The target is the putative toxin RelE1 from Euryarchaeota.

Target sequence: MGEVYRVIVDKNIVKKAKKHLKPAQRKKLAEFIDTLKTNPYPKPPYDLKPVKGEKTEKTNTYRFRIGDYRVFYTVYWNEKVIVVTDLKPRETAYKR

Starting nanobody (both chains are numbered sequentially, without an antibody scheme): QVQLVESGGGLVQAGGSLRLSCAASGFTFIGGFSHWYRQAPGKEREWVAAISRGGSGTHYADSVKGRFTISRDNAKNTVYLQMNSLKPEDTAVYYCNVLGPRRGEPVYDYWGQGTQVTVSA

Modelled complex:
Amino acid sequence: MGEVYRVIVDKNIVKKAKKHLKPAQRKKLAEFIDTLKTNPYPKPPYDLKPVKGEKTEKTNTYRFRIGDYRVFYTVYWNEKVIVVTDLKPRETAYKR
Amino acid sequence: QVQLVESGGGLVQAGGSLRLSCAASGFTFIGGFSHWYRQAPGKEREWVAAISRGGSGTHYADSVKGRFTISRDNAKNTVYLQMNSLKPEDTAVYYCNVLGPRRGEPVYDYWGQGTQVTVSA
Repeated sequence: MGEVYRVIVDKNIVKKAKKHLKPAQRKKLAEFIDTLKTNPYPKPPYDLKPVKGEKTEKTNTYRFRIGDYRVFYTVYWNEKVIVVTDLKPRETAYKR
Repeated sequence: QVQLVESGGGLVQAGGSLRLSCAASGFTFIGGFSHWYRQAPGKEREWVAAISRGGSGTHYADSVKGRFTISRDNAKNTVYLQMNSLKPEDTAVYYCNVLGPRRGEPVYDYWGQGTQVTVSA
């Protein structure tokens, strides 16, 4: 593996994942983060999209959907650094 | 012989402020991605803040957001961490980490030896 990325994860994201994600989802998130080390934009089965409106020559921000949540991360291509920035609920359908 | 030297640590009362510096010698690192990490006794090292080589990309751990500010002065080869509203939970050894540029140059990953920050109640 010729290219390795440093992946930075805030400890609070791990805490949120333990609180809000099911065990299978936590395993999928861990595998995804590990994959980012060598492949910053992995192909399916991951549900991964660029963040709308993001236009940079040297960075990109992406979101990874997992269950009712989204994980956001920013790739610094020149530095080979990825910062996992948040775990947020998805927008849900309105119900009463 | 590349050295990163942290400074500015010390003993401070809760609510106080400190400014940490990470100065590089033996190379120019203005093209490097810089981080602060910390490690409290008996705990794993945790990431605190990061700044991109140009200074425009800043990121913070949730536990310090709004209280800590990372900055850099590339003319001085120095990265700073301004720590305000310090809490006893911020007590740790603080480490500077610099990841080097990738444009046709070897990747480097340098760490300082750390500086102790102690916040008393």

All structures and binding changes here are computed, not measured: each ranking reflects how a prediction rates that variant's interface.

Step 1. What does G54L do to the starting design, our first reference? The binder's G54, in CDR2, has no lasting contact with the target.

Result: The variant ranks better and becomes the reference. L54 lies against target E57 and forms a backbone hydrogen bond to it. Binder R53 and S56 also engage E57, and binder K65 gains a salt bridge to target D86, although R53 stops nestling against target E79. Leucine probably helps settle the loop around E57, adding nonpolar surface where glycine offers only flexibility.

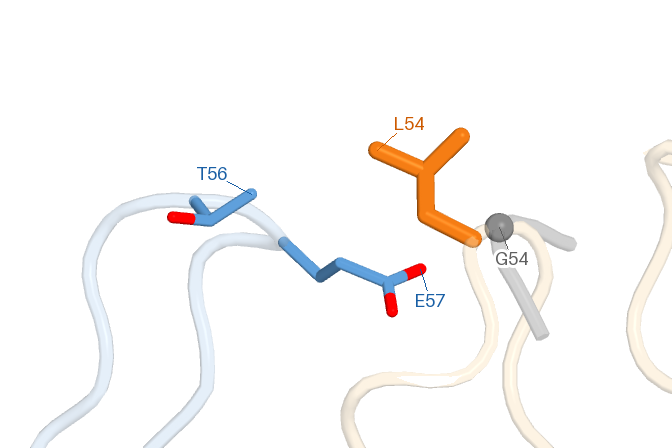
G54L near target T56 and E57, with the old side chain gray, the new one orange and target residues blue. Here and below, any dashes link polar atoms that lie close in one sampled model; some don't hold up in repeat predictions, and the text doesn't count them.

Step 2. How does L54R/G57F compare? Binder L54 holds target E57, while binder G57, also in CDR2, only grazes target E57 and Y76.

Result: It ranks far worse, and no reliable bound arrangement is predicted. Arginine adds a charge and phenylalanine adds a large ring. Either could disturb the loop, and this step cannot separate them.

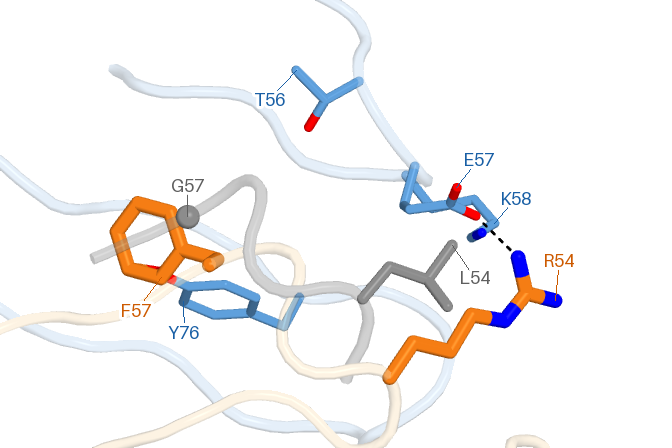
L54R/G57F near target T56, E57, K58 and Y76.

Step 3. What happens with F33D? The binder's F33, in CDR1, rests against target Y76, E79, V81 and V83.

Result: The ranking is far worse, with the binder's placement left uncertain. Aspartate is too short to cover this largely nonpolar patch, and its negative charge would sit near target E79. Both probably count against it.

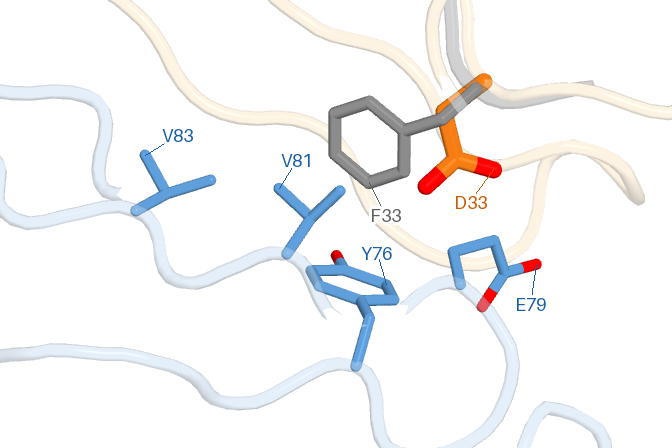
F33D overlaid on the earlier design's pose, with target Y76, E79, V81 and V83.

Step 4. What about F33Y/R53K? Binder F33 covers the patch around target Y76 and V81. Binder R53, in CDR2, makes a backbone hydrogen bond to target E57 and a salt bridge to E79.

Result: This pair ranks far worse and yields no trustworthy complex. Both mutations look conservative, one adding a hydroxyl and the other keeping a positive charge, but the pair alone does not tell us which matters.

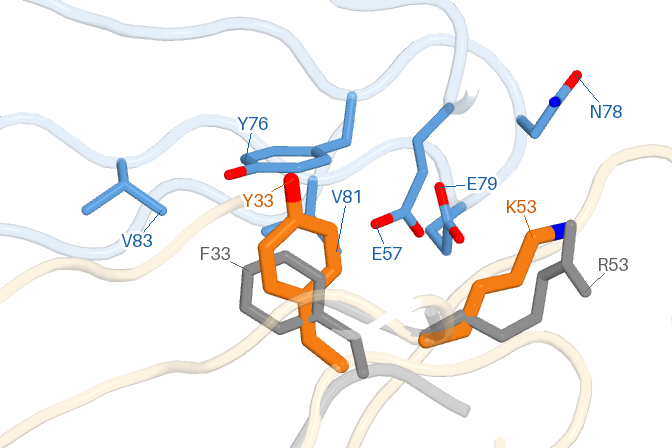
F33Y/R53K overlaid on the earlier design's pose, with target E57, Y76, N78, E79, V81 and V83.

Step 5. Does P106A change anything? The binder's P106 lies in CDR3 and has no persistent target contact.

Result: The variant ranks about the same, so the reference stays. A106 also remains clear of the target. Binder R102 comes to rest against target K80, with no evident benefit. The rigidity of proline seems unimportant at this position.

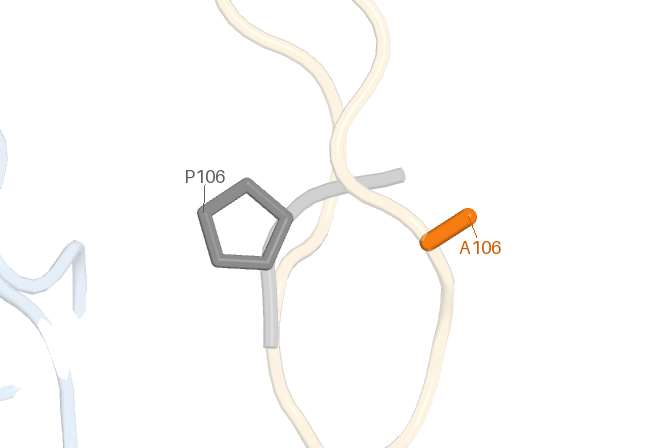
P106A with the old binder overlaid on the new pose, and no target residue near enough to draw.

Step 6. How does L54R fare alone? Binder L54 meets target E57 through both close packing and a backbone hydrogen bond.

Result: It ranks worse. R54 keeps both interactions, but binder R53 loses its backbone bond to E57. Although arginine might seem a natural partner for glutamate, no salt bridge appears, and leucine may simply support the loop's shape better. The milder loss here suggests that G57F contributes to the larger one in step 2.

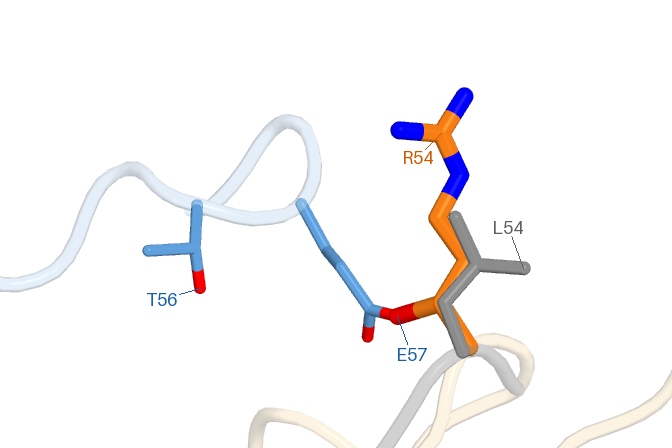
L54R beside target T56 and E57.

Step 7. What is the effect of R53H? Binder R53 links target E57, through the backbone, with target E79, through a salt bridge.

Result: The design ranks far worse, and the prediction cannot place it with confidence. Histidine is shorter, stiffer and mostly uncharged at neutral pH, so it may be a poor match for these acidic target loops.

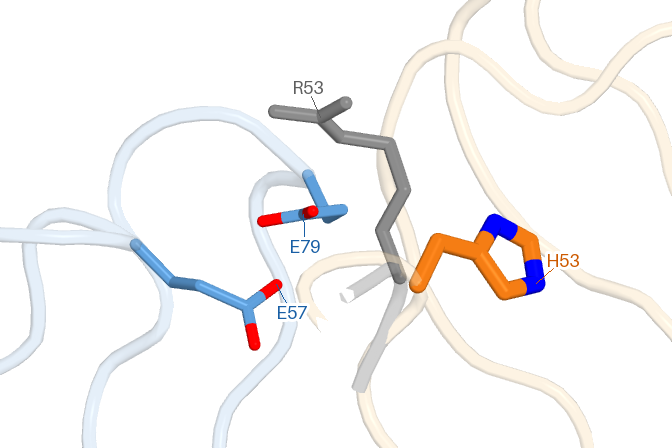
R53H overlaid on the earlier design's pose, with target E57 and E79.

Step 8. Where does F33R land? Binder F33 touches the acidic target residue E79 as well as Y76, V81 and V83.

Result: Far worse than the reference, without a dependable binding geometry. Arginine could in principle pair with E79, but it would also bring a charge onto the valines. Together with F33D, this suggests that the patch disfavors charge of either sign.

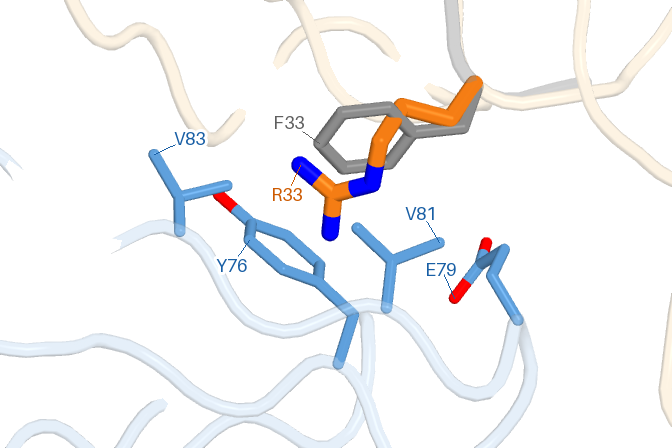
F33R overlaid on the earlier design's pose, with target Y76, E79, V81 and V83.

Step 9. What follows from G57I? The binder's G57 sits at the edge of contact with target E57 and Y76.

Result: The variant ranks far worse, and its position on the target is unresolved. A branched side chain may not fit here, or the loop may need a backbone shape that glycine adopts easily. Either would also fit the outcome of the pair containing G57F.

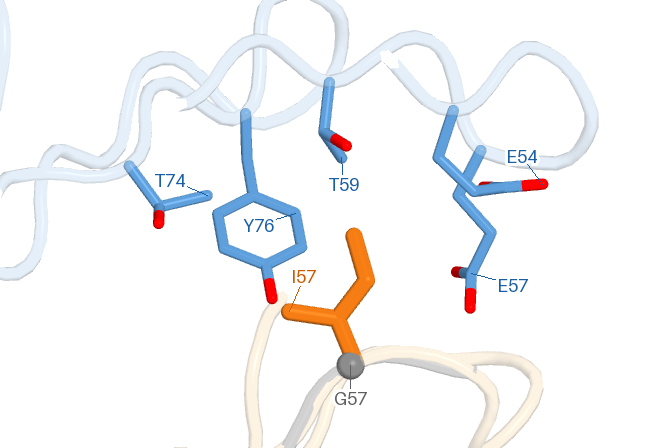
G57I overlaid on the earlier design's pose, with target E54, E57, T59, T74 and Y76.

Step 10. How does R53L/T58Y perform? Binder R53 bonds with target E57 and E79, and binder T58, in CDR2, just brushes target Y76.

Result: It ranks far worse, with no convincing complex predicted. Leucine removes a positive charge near the target's glutamates, while tyrosine adds bulk near Y76. The loss cannot be assigned to either mutation.

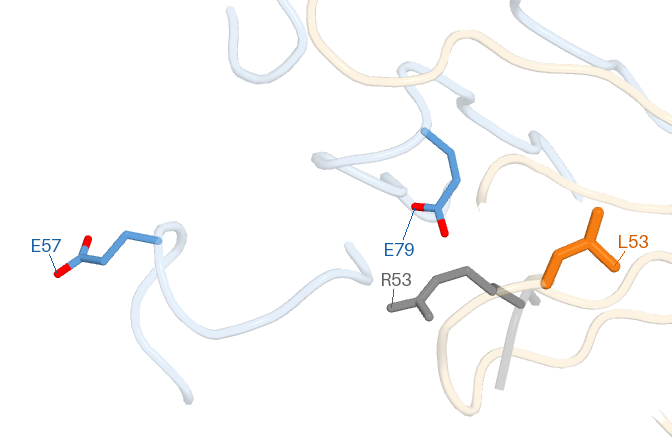
The R53L mutation beside target E57 and E79.

Step 11. What does F33Y do by itself? The ring of binder F33 sits on target Y76, E79, V81 and V83.

Result: The ranking is far worse, and no well-defined complex emerges. The only addition is a hydroxyl, which may crowd the patch or be buried without a partner. F33Y is enough to account for step 4, so that step says little about R53K.

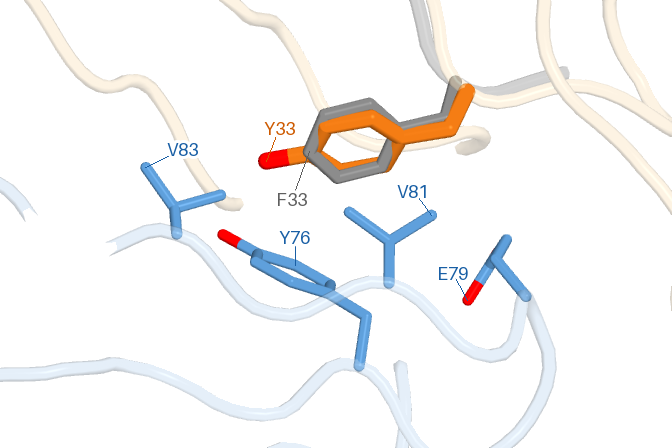
F33Y beside target Y76, E79, V81 and V83.

Step 12. What comes of D109S? The binder's D109, in CDR3, forms a salt bridge with target R6.

Result: This variant ranks far worse and cannot be positioned reliably. Serine is shorter and neutral, so it cannot make that bridge. The charge pair probably anchors CDR3 to the target strand carrying R6.

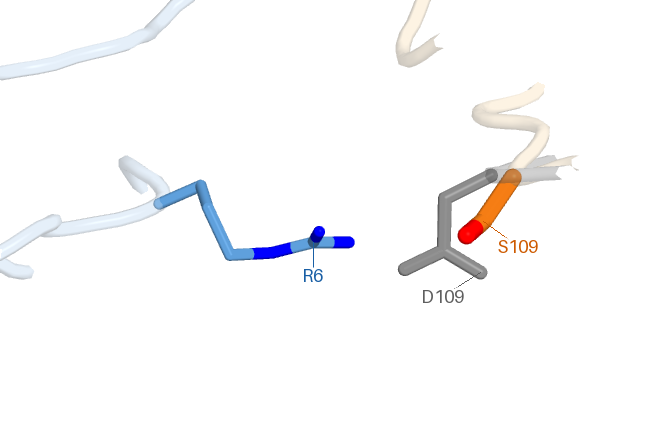
D109S overlaid on the earlier design's pose, with target R6.

Step 13. How does F33M compare? In the reference, binder F33 spans target Y76, E79, V81 and V83.

Result: It ranks better, and the reference now carries F33M/G54L. M33 keeps the contacts with Y76, E79 and V81 but no longer reaches V83, so the contacts alone do not explain the gain. Methionine is nonpolar like phenylalanine, yet slimmer and more flexible. It may adapt better to a snug site that disfavors both charge and tyrosine's hydroxyl.

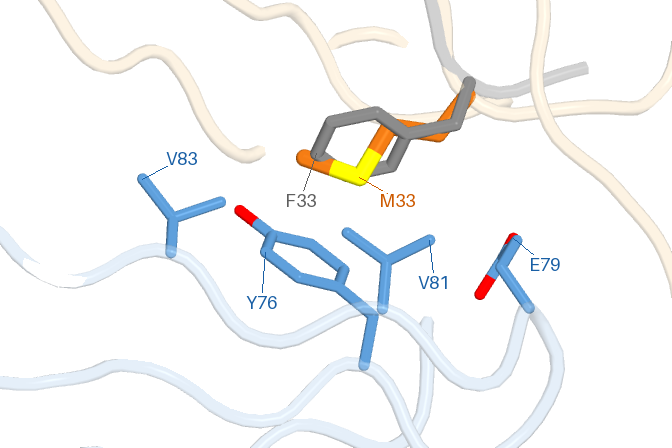
F33M beside target Y76, E79, V81 and V83.

Step 14. What does L54T bring? Binder L54 leans on target E57 and bonds to it through the backbone.

Result: The design ranks worse. T54 still touches and hydrogen-bonds to E57, but binder R53 and G55 lose their backbone bonds to that residue. R53 gains a backbone bond and closer contact with target E79, and binder P101 meets target K80, apparently without making up the loss. As with L54R, replacing leucine seems to loosen the whole loop's hold on E57.

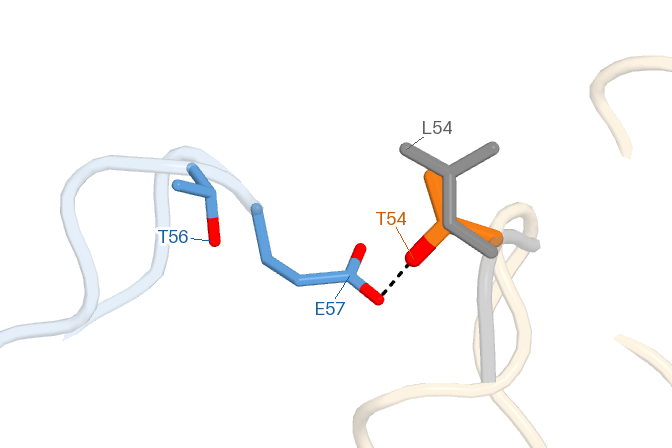
L54T beside target T56 and E57.

Step 15. What happens when CDR3 takes L99F/P101R? Binder L99 contacts target R6 and V81, while binder P101 only skims target N78 and E79.

Result: The pair ranks better, and both mutations join the reference. F99 keeps R6 and V81 and also reaches target K80, while binder N97 gains a hydrogen bond to R6. R101 has only marginal contact with target E3, N78, E79 and K80. The larger ring may fill the space between R6 and K80, and arginine may suit the nearby acidic residues, but neither mutation is tested alone.

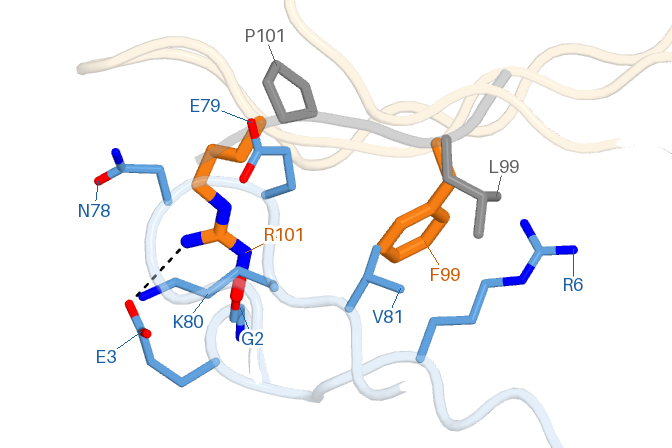
L99F/P101R among target G2, E3, R6, N78, E79, K80 and V81.

Step 16. How does R53K/P106N fare? Binder R53 has its backbone bond to target E57 and its salt bridge to E79, while binder P106 has no steady partner on the target.

Result: The ranking is essentially unchanged, and neither mutation is kept. K53 retains the backbone bond but not the salt bridge, and N106 stays off the target. Both may be harmless, or their effects may cancel.

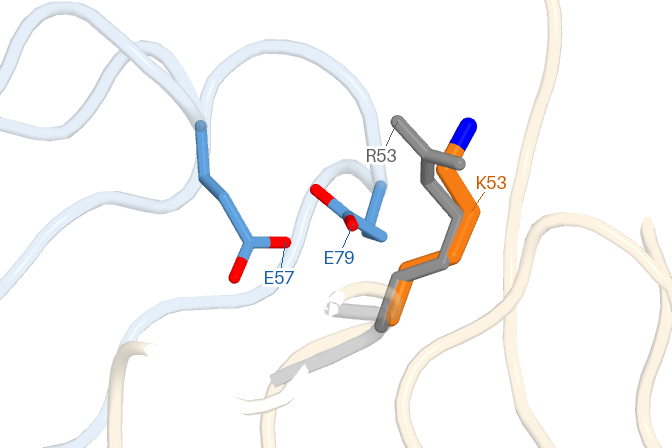
The R53K mutation beside target E57 and E79.

Step 17. What does R53K do alone? Binder R53 again starts with its bonds to target E57 and E79.

Result: It ranks level with the reference, which stays as it is. K53 keeps the backbone bond to E57 and loses the bridge, so that salt bridge appears dispensable in this design, and P106N probably matters little. Since histidine ranks far worse, a long, positive side chain may be what counts, although histidine is tested on an earlier reference.

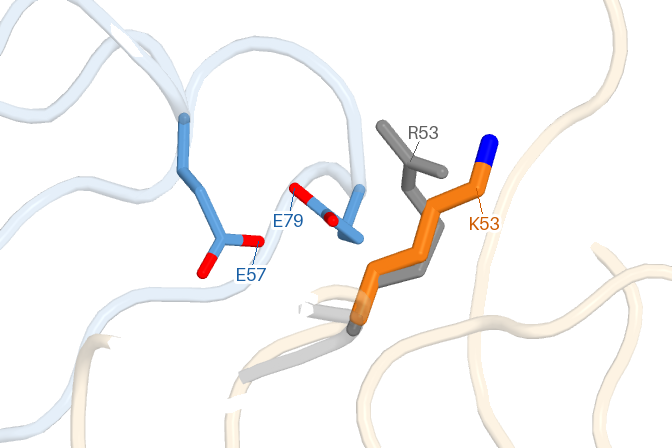
R53K beside target E57 and E79.

The best design is the reference from step 15, carrying F33M/G54L/L99F/P101R. It ranks far better than the start, and its interface is predicted with confidence.

Final sequence: QVQLVESGGGLVQAGGSLRLSCAASGFTFIGGMSHWYRQAPGKEREWVAAISRLGSGTHYADSVKGRFTISRDNAKNTVYLQMNSLKPEDTAVYYCNVFGRRRGEPVYDYWGQGTQVTVSA

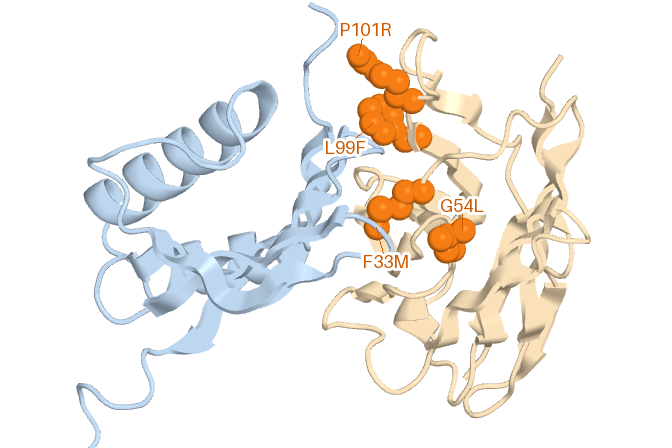
The final complex, with the target pale blue, the binder pale orange and side chains that differ from the start as orange spheres.

For this target, the predictions favor a nonpolar, adaptable side chain at binder position 33, against target Y76, E79 and V81. Methionine ranks above phenylalanine, while aspartate, arginine and tyrosine are to be avoided.

They also favor a CDR2 that holds target E57 through backbone hydrogen bonds from binder residues 53 to 56. Leucine at 54 ranks above glycine, arginine and threonine. Position 53 takes arginine or lysine rather than histidine, and position 57 is best left as glycine rather than given a bulky side chain.

In CDR3, the predictions favor keeping the acidic D109 opposite target R6. They support the aromatic F99 and basic R101 as a pair, while position 106 appears tolerant. The rest of the modelled interface includes binder H35 and W47 on target I8, binder H59 on target T74, Y76 and V83, and framework residues E46 and D62 along target D10 to N12. These positions are never varied, so their side-chain preferences remain unknown.